Engineer: The target is a bacterial YCII-related domain-containing protein: MFVISITYTKSASEIDALLTAHKQFLNEQYADGVFLMSGRKVPRSGGIIIADATDRAEVEAIIETDPFYIGGVAEYEITEFVPSMTAEALSVFRHISDRN
The starting nanobody, numbered sequentially along its chain, is: EVQLLESGGGLVQPGGSLRLSCAASGFTMSNYYMSWVRQAPGKGPEWVSGIIMKTGTSYYAASVKGRFTISRDNSKNTLYLQMNSLRAEDTAVYYCARRSSKSLSFGGYPRGQGTLVTVSS

Folding the sequences together gives this model.
Amino acid sequence: MFVISITYTKSASEIDALLTAHKQFLNEQYADGVFLMSGRKVPRSGGIIIADATDRAEVEAIIETDPFYIGGVAEYEITEFVPSMTAEALSVFRHISDRN
Amino acid sequence: EVQLLESGGGLVQPGGSLRLSCAASGFTMSNYYMSWVRQAPGKGPEWVSGIIMKTGTSYYAASVKGRFTISRDNSKNTLYLQMNSLRAEDTAVYYCARRSSKSLSFGGYPRGQGTLVTVSS
Repeated sequence: MFVISITYTKSASEIDALLTAHKQFLNEQYADGVFLMSGRKVPRSGGIIIADATDRAEVEAIIETDPFYIGGVAEYEITEFVPSMTAEALSVFRHISDRN
Repeated sequence: EVQLLESGGGLVQPGGSLRLSCAASGFTMSNYYMSWVRQAPGKGPEWVSGIIMKTGTSYYAASVKGRFTISRDNSKNTLYLQMNSLRAEDTAVYYCARRSSKSLSFGGYPRGQGTLVTVSS
């Protein structure tokens, strides 16, 4: 699984101009189960996306279609992690690698 | 039962083309994000391309962008990969895979037996 950290590099007005298109991009990834959740950073300096993808190349390819990426208004950091422990409500994402 | 069947692999010379097909049964592909993943001998799995079956929105790994085209026919419950300008490094077993977070959490996502593509002069 992946944590995508978005950091804004342009003004709030430049971000807001792309926000509707960015939300539509997010909704497409939710509908397909690639993105699981996202939200704004506090304070508002960017956002976080949690993604379930095959590898980093898939995450990079999807990010390249983000209006924030295309518009050059943000930087992206991608961290991969293995969800070996979860709350019960998220147990469908838990990786039990020693059982296989 | 969910089943995926890849076909269309074979031996081809560098610069050649192949078209892979993936037929699905036991589920409706149009409700899913579908992908092609390849595994070369002695290597780990590598994501190649993905498609939102409902909209046709498509994604490509940098290594295949401009050479490969993912497509679908929802009426036939079938996924395709058109591979052009094939190179030796494209030699692999190619799998189609259904993306589902539930499937990944329980030991991976549904995939077929794969189809072998060999690019050799």

Analyst: All structures and binding outcomes here are computed, not measured.

Engineer: In the binder's CDR3, S101 grazes target G33 and L36, and L104 grazes target D52. Is S101R with L104P likely to strengthen binding?

Analyst: Yes, it is predicted to, and this variant becomes the template. R101 hydrogen-bonds to target A31's backbone, and P104 rests against target F93. Binder R99 trades its bonds to target T54 and E58 for a salt bridge with D52. Either swap could be responsible.

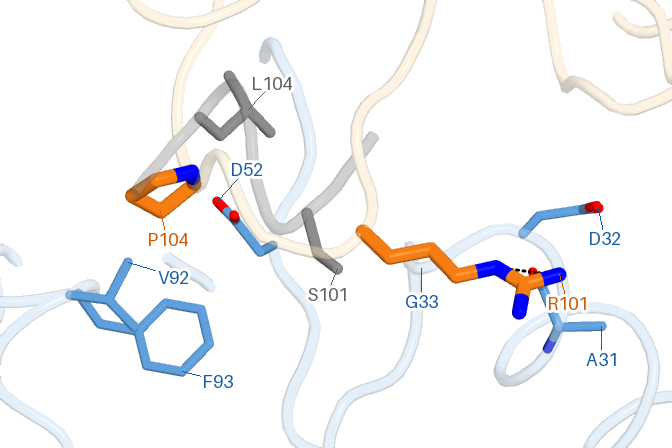
S101R and L104P near target A31 and F93, with old side chains gray, new ones orange and target residues blue. These views use one predicted model apiece and draw its polar contacts as dashes; the text goes by what most predictions agree on, which may be fewer bonds.

Engineer: If P104Y replaces that proline against target F93, is the complex more or less stable?

Analyst: Much less stable in the prediction, with no reliable pose. Losing proline's rigidity might matter, but the contacts leave the cause open.

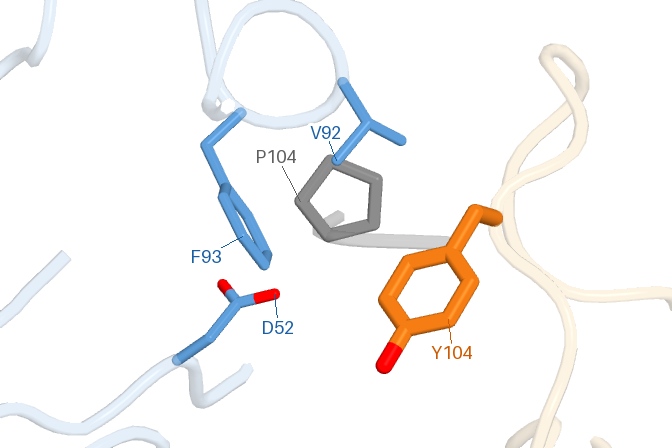
P104Y beside target D52, V92 and F93.

Engineer: CDR3's S105 and F106 brush target D52 and T54, respectively. What happens with S105H and F106T?

Analyst: Predicted binding stays about level, so the template stands. Neither new residue makes a lasting contact, suggesting these side chains contribute little. Binder R99's salt bridge moves to target E58.

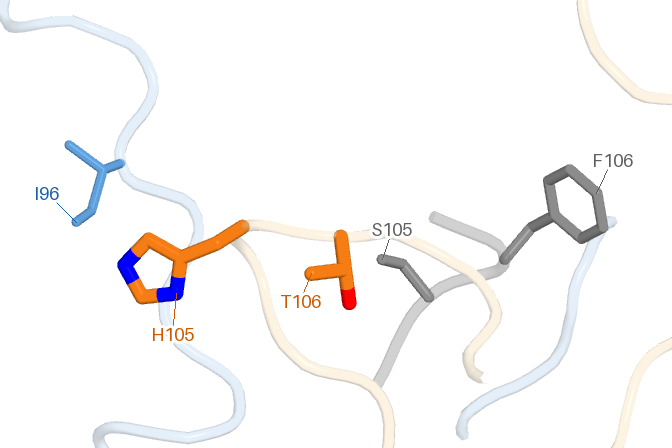
S105H and F106T with target I96.

Engineer: CDR2's Y59 hydrogen-bonds to target Q29 and lies against A61, I62 and T65, while CDR3's Y109 skims target D52 and T54. Does Y59R with Y109V improve complementarity?

Analyst: No, modelled binding worsens sharply, and the pose becomes uncertain. Arginine may suit that largely nonpolar helical patch poorly, though Y109V could share the blame.

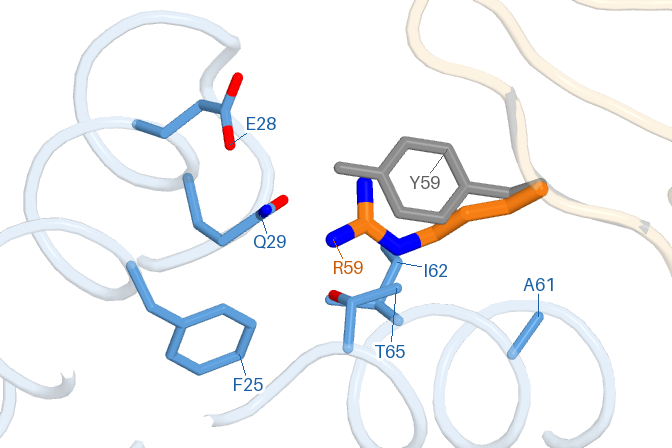
Y59R among target Q29, A61, I62 and T65.

Engineer: Which way does affinity move with Y59N alone, at that same patch?

Analyst: Steeply downward, by prediction, with no dependable pose. Asparagine can hydrogen-bond, but is probably too short to replace the ring's packing.

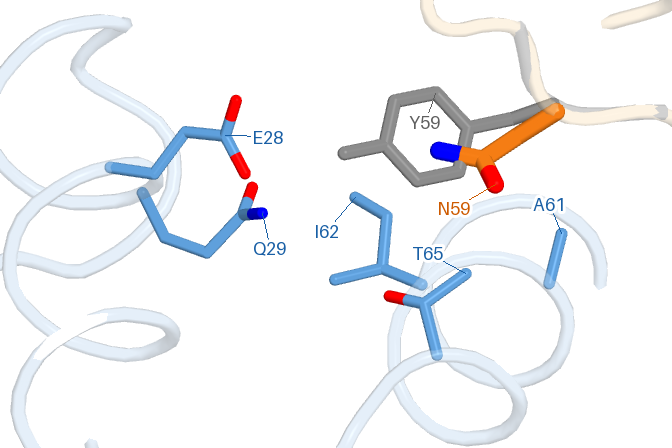
Y59N among target Q29, A61, I62 and T65.

Engineer: CDR3's R99 hydrogen-bonds to the backbones of target G33 and D52, leans on V34 and D52, and forms a salt bridge with D52. Is R99D likely to strengthen binding?

Analyst: No, it is expected to weaken it greatly, and no clear pose emerges. Aspartate presumably gives up those hydrogen bonds while bringing negative charge to an acidic surface.

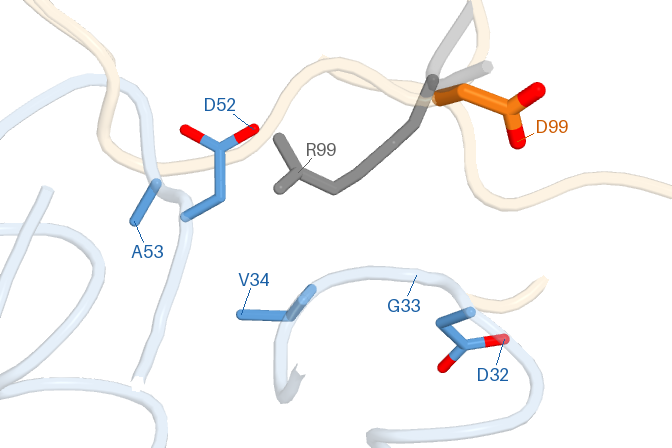
R99D near target G33, V34 and D52.

Engineer: CDR2's T55 only just reaches target E28. Would T55V make the complex more or less stable?

Analyst: Far less stable, as modelled, with no settled pose. So faint a contact doesn't explain that. Valine is similar in size but lacks the hydroxyl, which may matter beside a carboxylate.

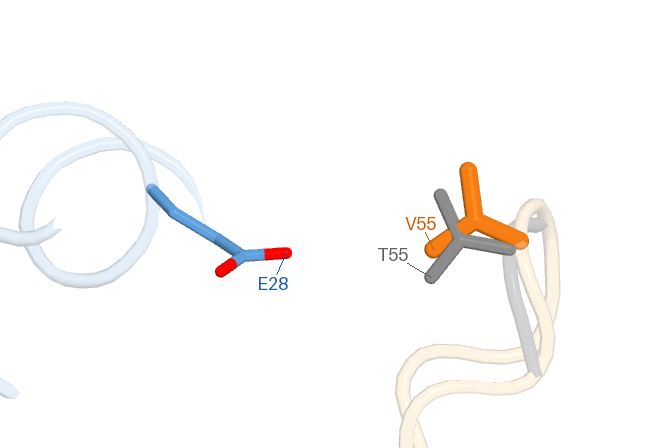
T55V beside target E28.

Engineer: Suppose Y59R and R99S go in together, changing the tyrosine at target Q29 and I62 and the arginine at target G33 and D52. What happens?

Analyst: Predicted binding falls heavily, leaving no trustworthy pose. Two well-connected side chains are lost at once, so their effects can't be separated.

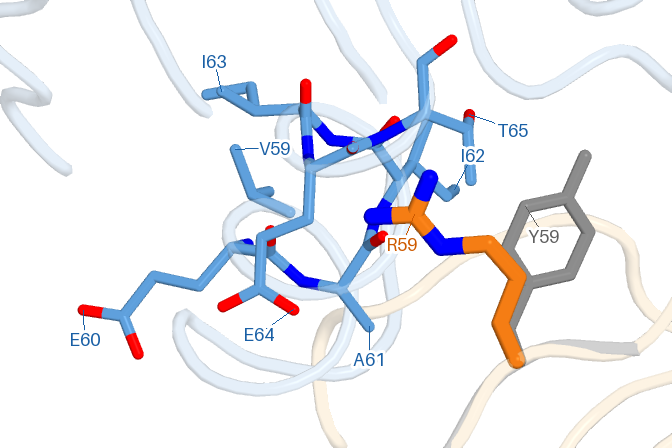
Y59R near target A61, I62 and T65.

Engineer: CDR1's Y33 sits against target D32, V34 and E58 and hydrogen-bonds to E58. Does Y33D improve the fit?

Analyst: No, computed binding is much worse, and the binder's placement is uncertain. The swap likely sacrifices ring packing and puts a carboxylate between two others.

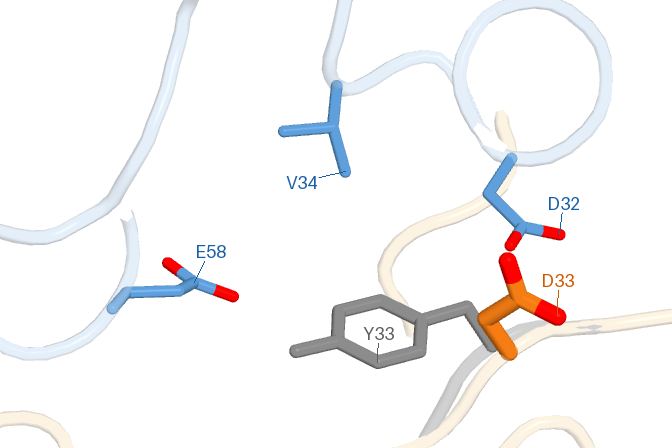
Y33D with target D32, V34 and E58.

Engineer: Back at binder P104, against target F93, which way does P104I move affinity?

Analyst: Hardly anywhere in the prediction, so proline stays. I104 has no persistent contact, and binder R99's salt bridge shifts from target D52 to E58. Apparently neither proline's rigidity nor its F93 contact is essential, leaving the tyrosine result unexplained.

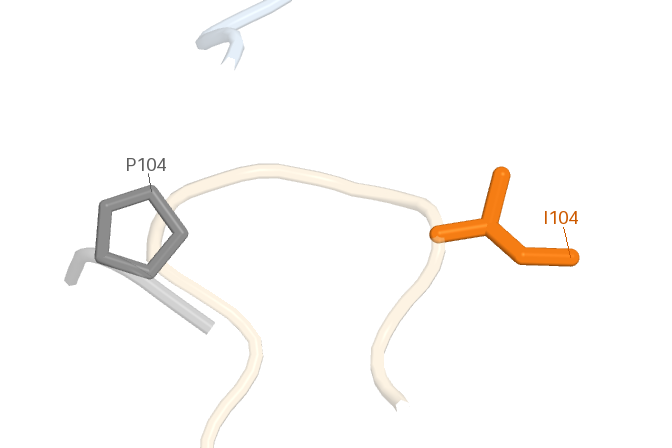
P104I, with no target residue close enough to draw.

Engineer: Is Y59F likely to strengthen binding, where the tyrosine bonds to target Q29 and covers A61, I62 and T65?

Analyst: No, it is predicted to weaken it. Phenylalanine keeps the packing but loses the Q29 hydrogen bond, while binder R99 gains a salt bridge to target E58. The drop is smaller than with asparagine, suggesting that ring and hydroxyl both contribute.

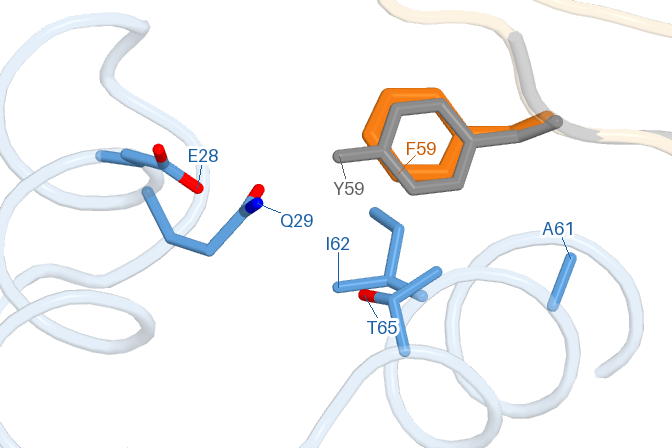
Y59F among target Q29, A61, I62 and T65.

Engineer: If Y33I replaces the tyrosine against target D32, V34 and E58, is the complex more or less stable?

Analyst: Much less stable, by prediction, with no convincing pose. Isoleucine is uncharged, so repulsion alone can't explain both swaps here. The site probably needs tyrosine's ring, its hydroxyl or both.

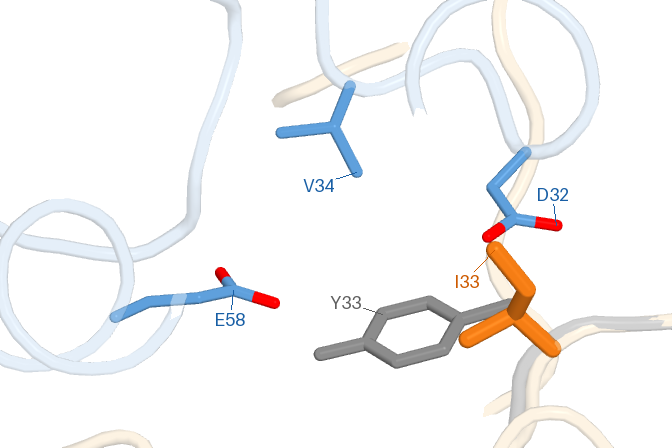
Y33I with target D32, V34 and E58.

Engineer: What happens with R99F, replacing the arginine that bonds to target G33 and D52?

Analyst: Expected binding drops sharply, and the pose is unresolved. Phenylalanine offers bulk without charge or hydrogen-bond donors, so arginine's polar tip seems important.

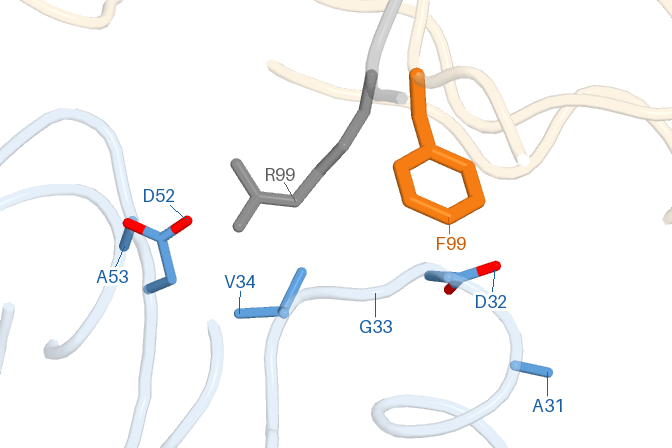
R99F near target G33, V34 and D52.

Engineer: CDR2's I52 presses against target E28 and D32. Does I52S improve complementarity?

Analyst: Yes, modelled binding improves, and I52S joins the template. Binder S52 hydrogen-bonds to target D32, and a small hydroxyl plausibly suits two carboxylates better than a hydrocarbon does. Binder R99's salt bridge also switches from target D52 to E58, but that happens in neutral variants too.

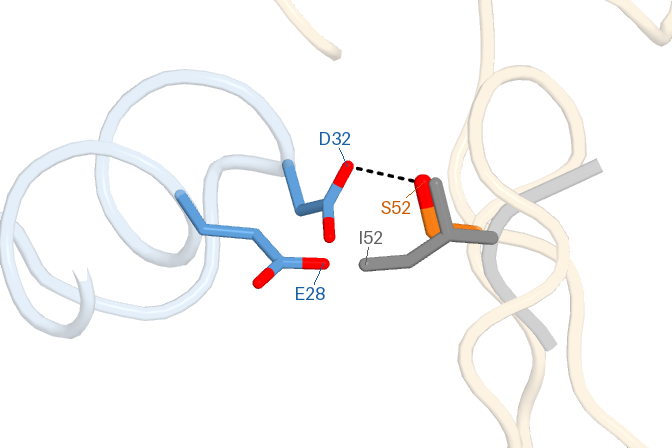
I52S beside target E28 and D32.

Engineer: On this template, which way does affinity move with P104W, at the contact with target F93?

Analyst: It stays about put in the prediction, and proline remains. W104 only brushes target D52 and F93. Since tryptophan is tolerated here, size alone is unlikely to explain the tyrosine result.

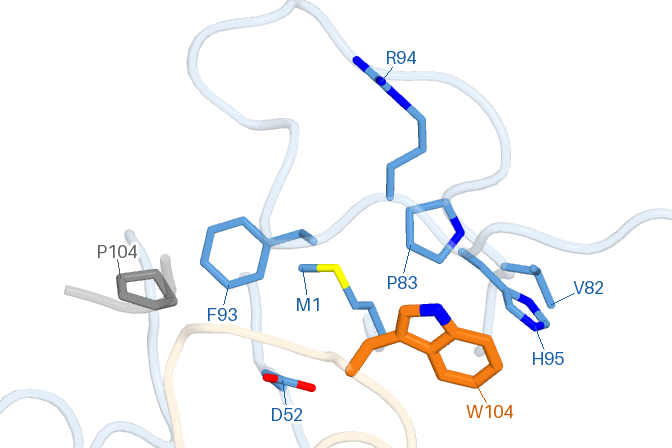
P104W near target D52, F93 and H95.

Engineer: CDR3's K102 has no lasting target contact. Is K102G likely to strengthen binding?

Analyst: Yes, the prediction favors it, and it enters the template. G102 grazes target V92 and F93, while binder P104 loses its packing against F93. In CDR2, S52 gains a hydrogen bond to target E28, and M53 settles against target A31 and bonds through its backbone to D32. Glycine may let CDR3 adjust so that CDR2 seats more closely.

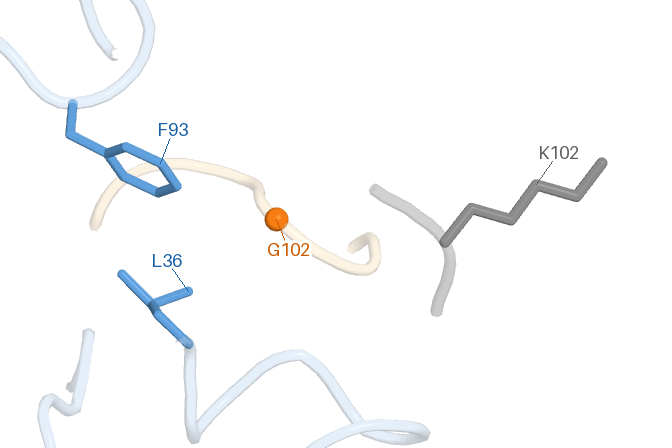
K102G near target L36 and F93.

Engineer: Which design is best overall?

Analyst: The one carrying I52S, S101R, K102G and L104P, predicted to bind far better than the start, with a confidently modelled interface: EVQLLESGGGLVQPGGSLRLSCAASGFTMSNYYMSWVRQAPGKGPEWVSGISMKTGTSYYAASVKGRFTISRDNSKNTLYLQMNSLRAEDTAVYYCARRSRGSPSFGGYPRGQGTLVTVSS

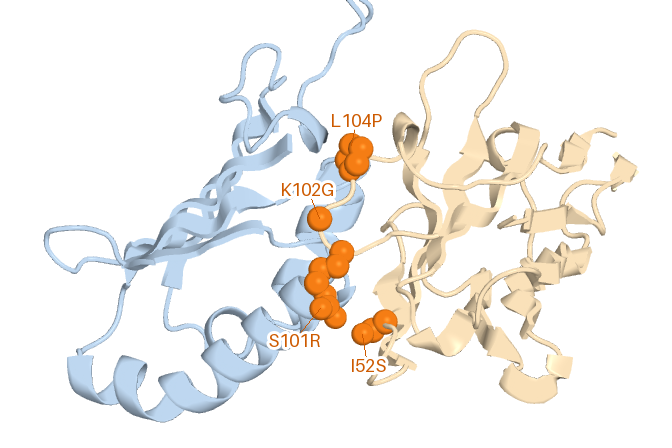
The final complex, target pale blue and binder pale orange, with side chains that differ from the start as orange spheres.

Engineer: What does this target want from a binder?

Analyst: The predictions favor aromatic packing and hydrogen-bond donors against an acidic surface. They prefer tyrosine at binder 33, facing target D32, V34 and E58, and at binder 59, spanning target Q29 and the helix around I62. At binder 99 they prefer arginine, which finally contacts target G33 and V34 and bonds to D52's backbone, while its salt bridges come and go.

Small hydroxyl side chains suit CDR2, where S52, T55 and T57 all end up hydrogen-bonded to target E28, possibly explaining the T55V result. Framework W47 covers target T54, A57, E58 and A61, framework V37 meets target T54, and framework K65 pairs with target E64, though no variant tests them.

In CDR3, the predictions favor G102 and the R101 and P104 pair, and tolerate some changes from 104 to 106. They disfavor aspartate or purely nonpolar replacements at binder 33 and 99, losing the hydroxyl at 55 or 59, and tyrosine at 104.